The target is the bacterial CRISPR-associated endoribonuclease Cas2.

Target sequence: MQYSGYRLLWLQVLFDLPVVNKEQRKRASDFRNNLLDLGFSMAQFSVYMRHCKGREEAETFIKKIEKYMPDQGTVHMLVITDKQYESIKTFYCGTKSRLKSPDQLLLF

Starting minibinder sequence: SRRAEFLRQVGGLVEEARSIARNDPALSDAGRREMMRLIREAQRLAENGEVASPVVARHSAEMVAAKERLNVPTDVANELHLLVFGTFQAGRAQ

Backbone model:
């Protein structure tokens, strides 16, 4: 019997920040750059993900992100398993609009 | 007027995006054309009030697909997307 303390997780950050003026865009860019510096990768615009070596590492990065949390807009963070990550369905609906899929079902 | 101010704000965002797409040396000709098309579509949608979440999400998906297909550098794509998303946000405020 082997015990593994390394359950692979993904920390997902979704953000919707104001970006109408230059100051707002600078703050949104700074938040994104902070995520990149923490090892996140872009899955979609405003959707960033990082692989984590278990829940303690995920919680560590959540706390780090909270320090950079903007005071305008919305940020969601969630932890998913590697199995859930592999089951993400991806559709490229923008190249041809005839597919008519509801985007809300694909984006939460 | 409020409409005129909105159109100036959108115009500024769009012109900044167009300038990047037109002048960035890392874009292929096909990448420039497709980014310009997507910027124009975002402007049309915002000016017509077609800015509901599913519409914006579909446009963002088109930008991701174009970025991947045409090898648009990530930093350029992100910068363009910030301006495009700002255009949609301005449309929602109208």
């Amino acid at each position: 019997m082997q015990y593994s303390g390394y359950r692979l997780l993904w920390l997902q950050v979704l953000f919707d920040l104001p970006v109408v003026n230059k100051e707002q865009r600078k703050r949104a860019s700074d938040f994104r750059n902070n995520l990149l510096d923490l090892g996140f990768s872009m899955a979609q615009f405003s959707v960033y993900m990082r692989h984590c070596k278990g829940r303690e590492e995920a919680e560590t990065f959540i706390k780090k992100i909270e320090k950079y949390m903007p005071d305008q807009g919305t940020v969601h963070m969630l932890v998913i398993t590697d199995k859930q990550y592999e089951s993400i369905k991806t559709f490229y609906c923008g190249t041809k609009s005839r597919l008519k899929s509801p985007d809300q079902l694909l984006l939460f | 007027s409020r409409r005129a101010e909105f159109l100036r704000q959108v115009g500024g965002l769009v012109e900044e995006a167009r300038s990047i797409a037109r002048n960035d040396p890392a874009l292929s000709d096909a990448g420039r054309r497709e980014m310009m098309r997507l910027i124009r579509e975002a402007q049309r949608l915002a000016e017509n009030g077609e800015v509901a979440s599913p519409v914006v999400a579909r446009h963002s998906a088109e930008m991701v697909a174009a970025k991947e297909r045409l090898n648009v550098p990530t930093d350029v794509a992100n910068e363009l997307h910030l301006l495009v998303f700002g255009t949609f946000q301005a449309g929602r405020a109208q």

All structures and binding outcomes here come from computation rather than experiment.

## Design 1: A77L

With A77L, the binder is predicted to bind more weakly than the starting design, which serves as the reference until a variant beats it. A77, on binder helix 4, rests against the target's F45. Leucine is also nonpolar, but the variant has no reliably modelled position on the target, so its contacts cannot be read. Probably the space beside the ring fits a methyl group and little more. The edit is dropped.

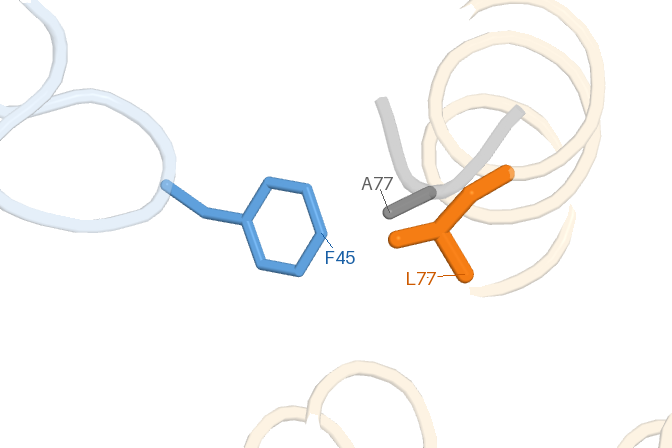
A77L beside target F45, with the old side chain in gray, the new one in orange and the target in blue. Each close-up shows one of several predicted models, with close polar atoms joined by dashes; the discussion ignores those that don't recur across predictions.

## Design 2: P54Y

P54Y comes out about level with the reference in the prediction. P54, on binder helix 3, has no consistent partner on the target, and tyrosine only grazes the target's C93. An aromatic ring seems to add little when it has so little to lie against. Proline stays.

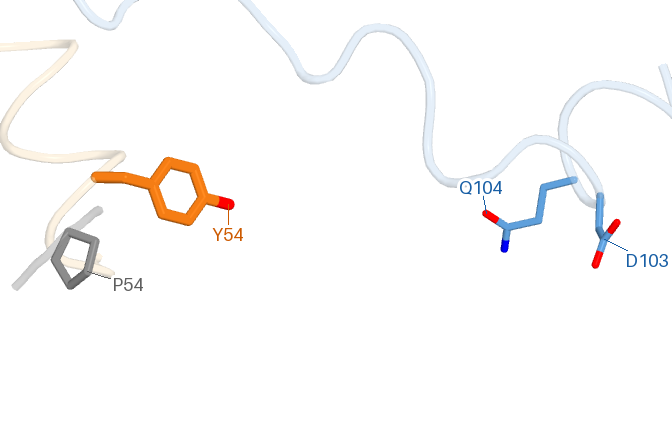
P54Y, shown with target D103 and Q104.

## Design 3: E62H + E68K + Q89M

E62H + E68K + Q89M comes out far behind in the prediction and is set aside. In the reference, binder E62 brushes target G94 and T95, and binder E68 brushes target Y92. Binder Q89 does more, hydrogen bonding to the backbone of target L17 and V19 while lying against P18 and V20.

The variant yields no dependable complex. Methionine cannot reproduce glutamine's hydrogen bonds, which makes Q89M a suspect, but the other edits remove or reverse negative charges, and this design cannot separate the effects.

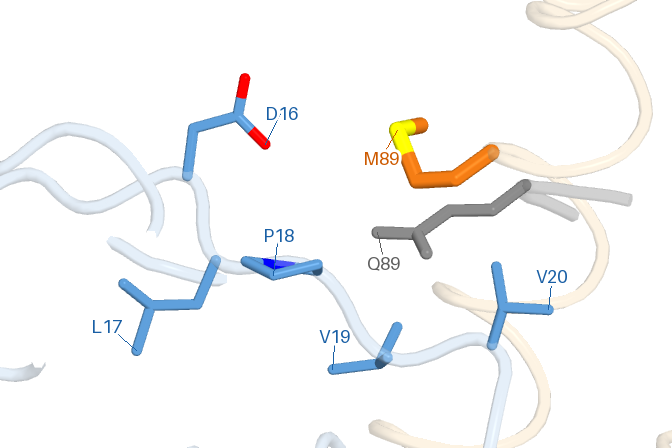
The Q89M edit, with target D16, L17, P18, V19 and V20.

## Design 4: H81I

The H81I variant is predicted to bind more weakly. H81 sits one turn from A77 on binder helix 4 and meets the same target residue, F45. With isoleucine, the binder's placement becomes uncertain. A flat histidine ring may fit against phenylalanine in a way that a branched side chain cannot, despite being less hydrophobic. The reference keeps H81.

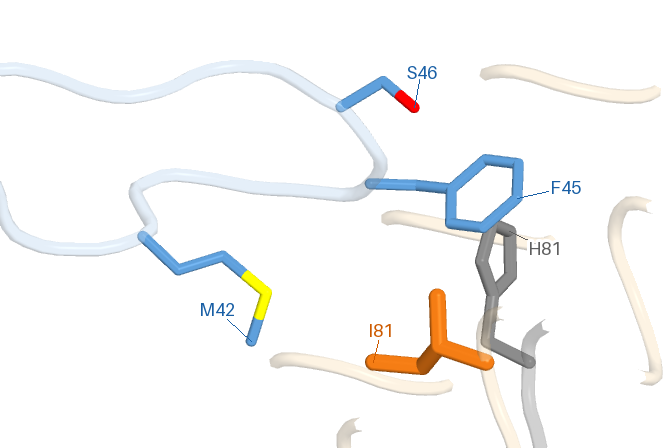
H81I among target M42, F45 and S46.

## Design 5: E62S + A65H + E68M

Together, E62S + A65H + E68M put the design far behind in the prediction. All lie on binder helix 3, where A65 sits against target Y92 and the glutamates make only glancing contacts. No trustworthy arrangement emerges for the variant. Histidine could be too large for alanine's place, or the lost charges could matter, but no edit can be blamed individually. None is carried forward.

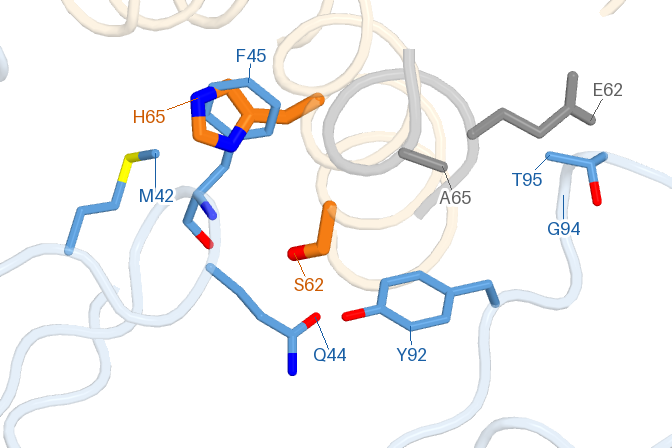
E62S and A65H overlaid on the reference pose, with target M42, Q44, F45, Y92, G94 and T95.

## Design 6: Q89E

Q89E is predicted to make the binder bind far more weakly. Glutamate has nearly the shape of glutamine, yet the variant finds no well-defined position on the target. The likely reason lies in the hydrogen bonds to the backbone of target L17 and V19. Glutamine's amide can both donate and accept, whereas a charged carboxylate can only accept and is costly to remove from water. Q89 stays.

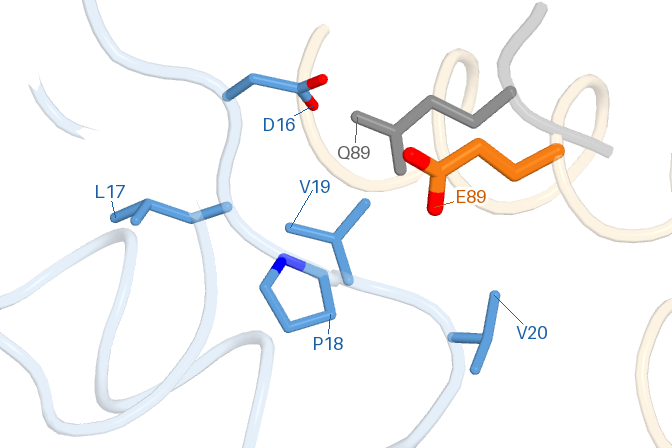
Q89E beside the target stretch from D16 to V20.

## Design 7: P54H

P54H leaves predicted binding essentially unchanged and is not adopted. Neither proline nor histidine holds a lasting contact with the target. Taken with the tyrosine result, this suggests that binder position 54 lies outside the working interface.

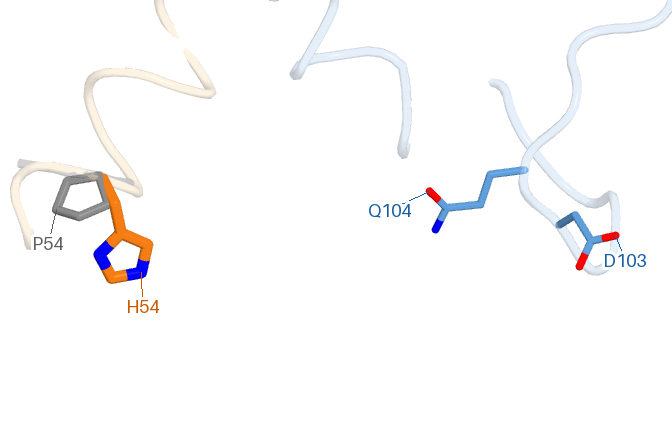
P54H, shown with target D103 and Q104.

## Design 8: R58G

R58G comes out far behind in the prediction. Binder R58 only skims target G94, and the variant cannot be placed with confidence, so the contacts do not explain a loss this large. One possibility is that glycine, whose flexible backbone makes it a poor helix former, destabilizes binder helix 3. Arginine is retained.

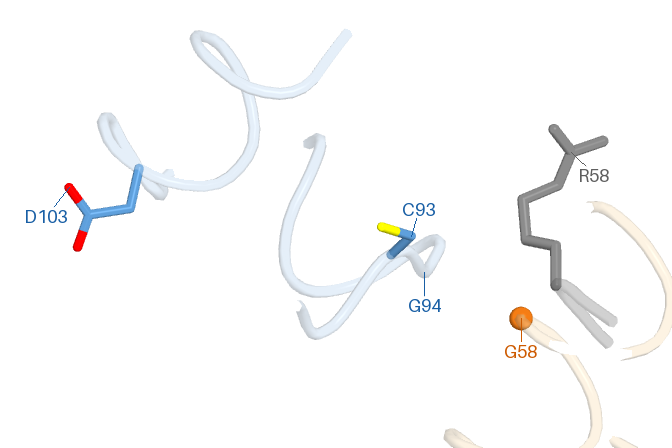
R58G, with target C93, G94 and D103.

## Design 9: V64D

With V64D, the design is predicted to bind far more weakly. V64, on binder helix 3, makes a nonpolar contact with target F45, while the aspartate variant has no reliable bound structure. A carboxylate pressed against that ring would give up water without gaining a charged partner, which plausibly accounts for the loss. The edit is discarded.

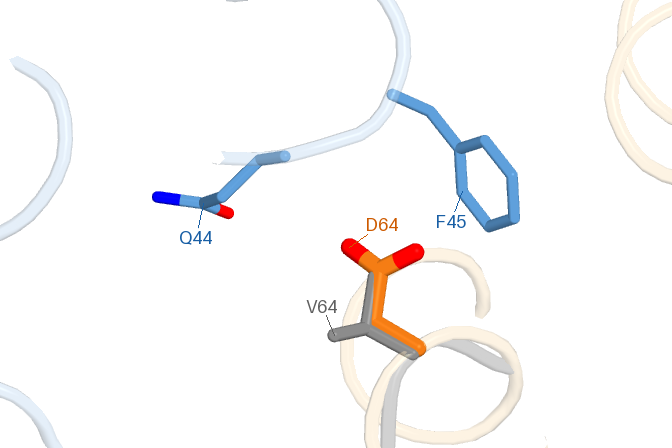
V64D overlaid on the reference pose, beside target Q44 and F45.

## Design 10: L82W

L82W comes out behind the reference in the prediction. L82, on binder helix 4, leans against target R25, and with tryptophan the binding arrangement is unresolved. The large, rigid ring may be hard to accommodate there, and it offers no negative charge to complement the arginine. The reference is unchanged.

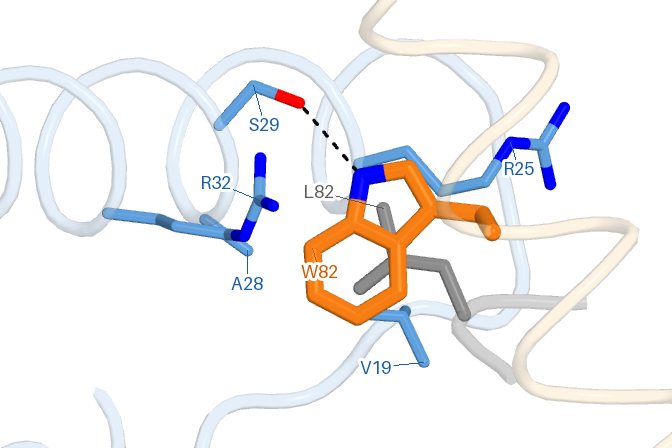
L82W among target V19, R25, A28, S29 and R32.

## Design 11: E68F

The E68F variant is predicted to bind far more weakly and is dropped. Binder E68 has only a marginal contact with target Y92, and the variant gives no dependable structure, so the contacts leave this result unexplained. Designs 3 and 5 also replace this glutamate and also fall far behind. Its charge may matter, although only here is the position tested alone.

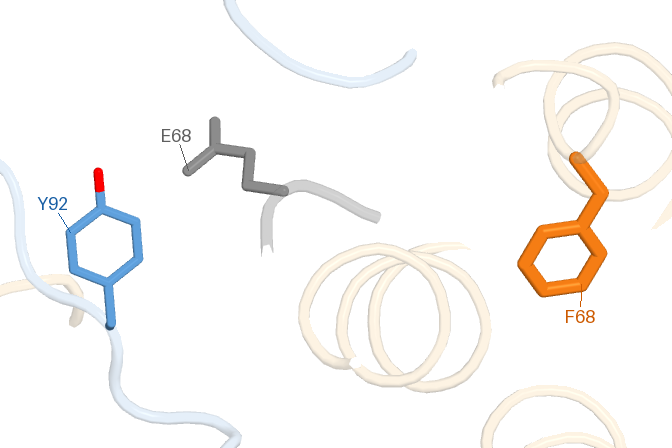
E68F overlaid on the reference pose, next to target Y92.

## Design 12: G86A

G86A adds just a methyl group, and the design comes out far behind in the prediction. G86, on binder helix 4, lightly touches target V19 and V20, whereas the alanine variant has no settled placement. Alanine normally favors helices, so crowding is the likelier cause: having no side chain may be what lets this helix approach the target loop. Glycine stays.

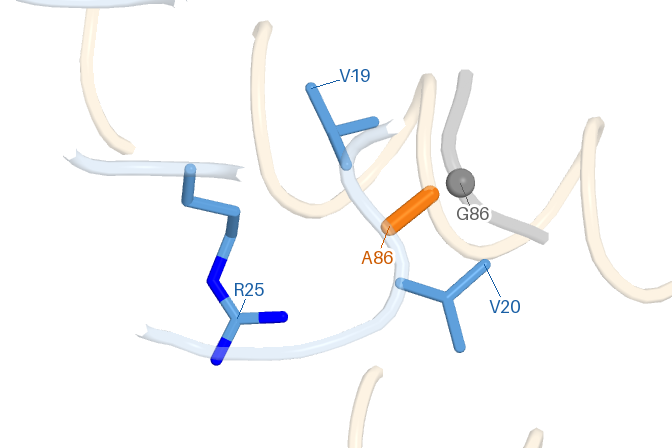
G86A, with target V19, V20 and R25.

## Design 13: L82D

With L82D, the binder is predicted to bind far more tightly. Where leucine simply rests against target R25, aspartate keeps that contact, adds one with target V19 and forms a salt bridge with target R32.

This patch carries positively charged arginines, so a short acidic side chain probably suits it better than either leucine or tryptophan. Compare V64D, which brings the same side chain to a nonpolar contact and has the opposite outcome. The L82D design becomes the reference.

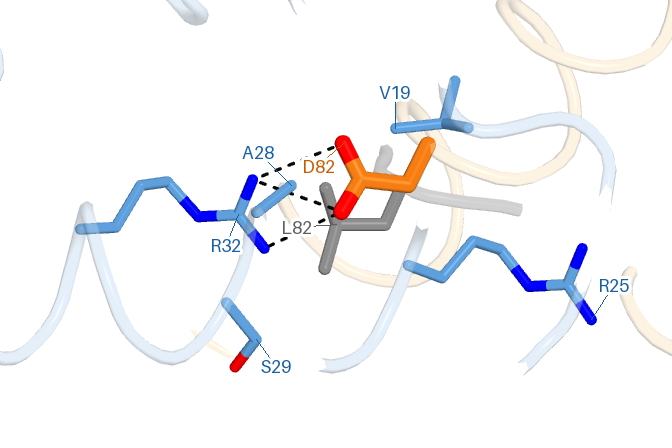
L82D among target V19, R25, A28, S29 and R32.

## Design 14: G86M

G86M, made on the new reference, comes out far behind in the prediction. Glycine's close approach to target V19 and V20 gives way to a complex that cannot be modelled reliably. Since both small alanine and long, flexible methionine are so costly, there appears to be no room for a side chain here. The reference keeps G86.

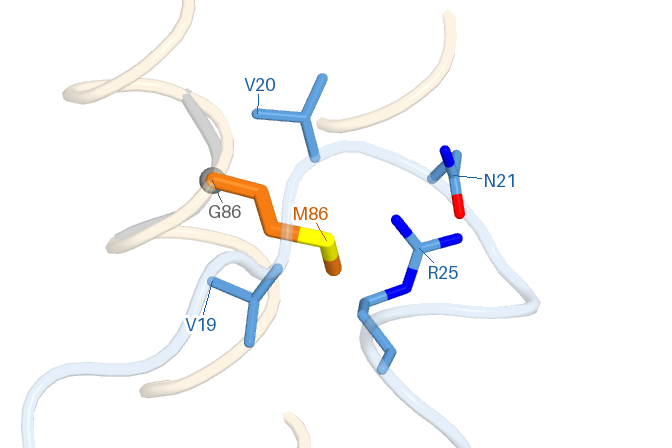
G86M overlaid on the reference pose, with target V19, V20, N21 and R25.

## Design 15: Q89M

Q89M on its own is predicted to make the reference bind far more weakly, and it is not kept. Methionine might still cover target P18 and V20, but it lacks the amide that bonds to the backbone of target L17 and V19, and the variant's position is uncertain. Along with Q89E, this points to glutamine's hydrogen bonding as the essential feature. The edit could also explain design 3, though that does not clear the other edits made there.

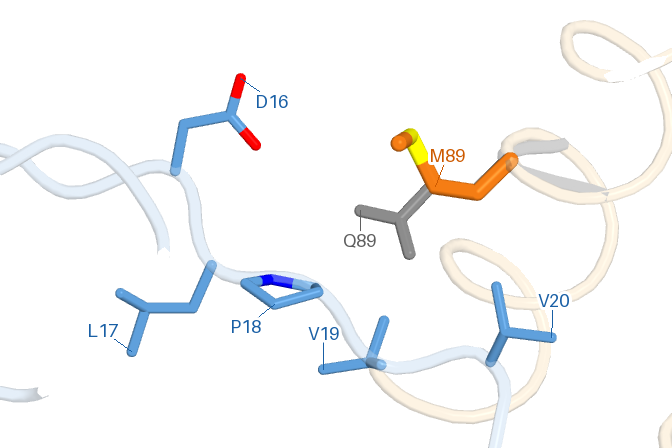
Q89M overlaid on the reference pose, beside target residues D16 to V20.

## Design 16: V64L

V64L comes out ahead in the prediction. Leucine preserves valine's contact with target F45 and extends to target Q44. Elsewhere, binder E62 now settles against target G94. The longer nonpolar side chain probably covers more of the target strand without the penalty that aspartate's charge would bring. This design, carrying V64L + L82D, becomes the reference.

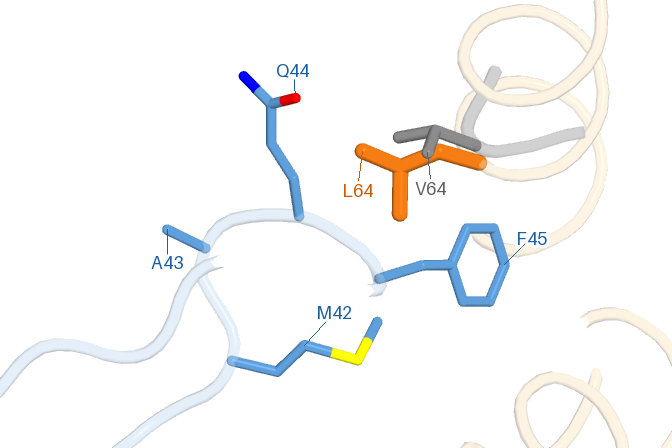
V64L against target M42, A43, Q44 and F45.

## Design 17: L64F + F85Q + A90L

L64F + F85Q + A90L gives a design predicted to bind more tightly than the reference. Binder F64 keeps the contacts with target Q44 and F45 and spreads along the strand to M42 and A43. On binder helix 4, F85 lies against target D16 and V19, while its replacement, glutamine, only grazes V19. At binder position 90, leucine turns alanine's faint touch on target V20 into a firm contact. Meanwhile, binder Q9 loses its contact with target V20, and binder E62 loses its contact with target G94.

Broader nonpolar coverage by F64 and L90 may outweigh what is lost, but the edits arrive together and none can take the credit alone. All are carried forward.

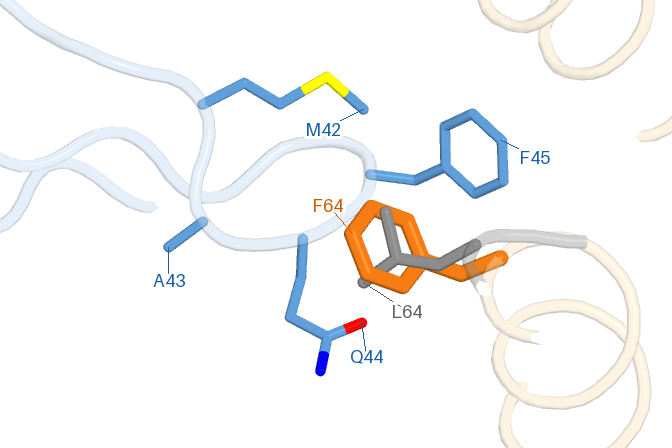
The L64F edit against target M42, A43, Q44 and F45.

## The best design and what Cas2 favors

Design 17 is the best overall and is predicted to bind far more tightly than the start, from which it differs by V64F + L82D + F85Q + A90L.

Final sequence: SRRAEFLRQVGGLVEEARSIARNDPALSDAGRREMMRLIREAQRLAENGEVASPVVARHSAEMFAAKERLNVPTDVANELHDLVQGTFQLGRAQ

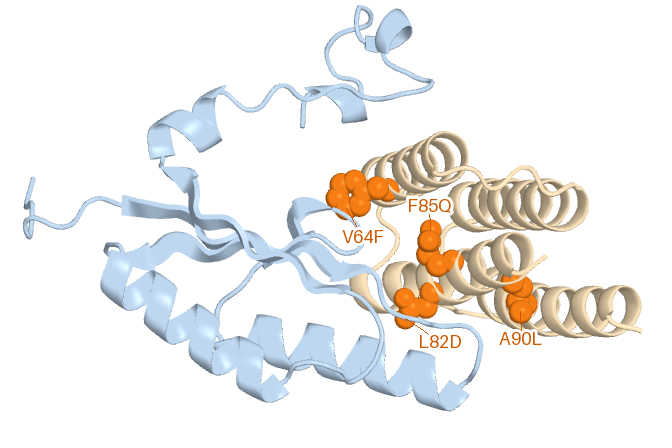
The whole final complex, with the target in pale blue, the binder in pale orange and the side chains that differ from the start as orange spheres.

The final interface is modelled with confidence. Around target F45, the predictions favor a close-fitting, largely nonpolar surface made by binder M63, F64, A77 and H81. Position 64 suits a sizeable hydrophobic side chain: leucine improves on valine by itself, and phenylalanine reaches further as part of the best combination. Position 77 appears to need a small side chain, and position 81 does better with histidine's ring than with isoleucine.

At target R25 and R32, the predictions favor acidic partners. Binder E16 forms a salt bridge with target R25, and binder D82, the source of the largest single gain, forms one with target R32. Binder N78 and L83 add contacts to the same arginines.

Along the target loop from L17 to V20, the predictions favor glutamine at binder position 89 for backbone hydrogen bonds and glycine at 86, apparently for clearance. Binder L90 supplies a nonpolar contact with target V20, although its separate value is untested, as is that of binder Q85.

The binder changes to avoid, according to the predictions, are a negative charge at 64, extra bulk at 77 or 82, a side chain at 86 and loss of the amide at 89. Edits at 54 offer little, while R58 and E68 are best kept despite their slight contact with the target.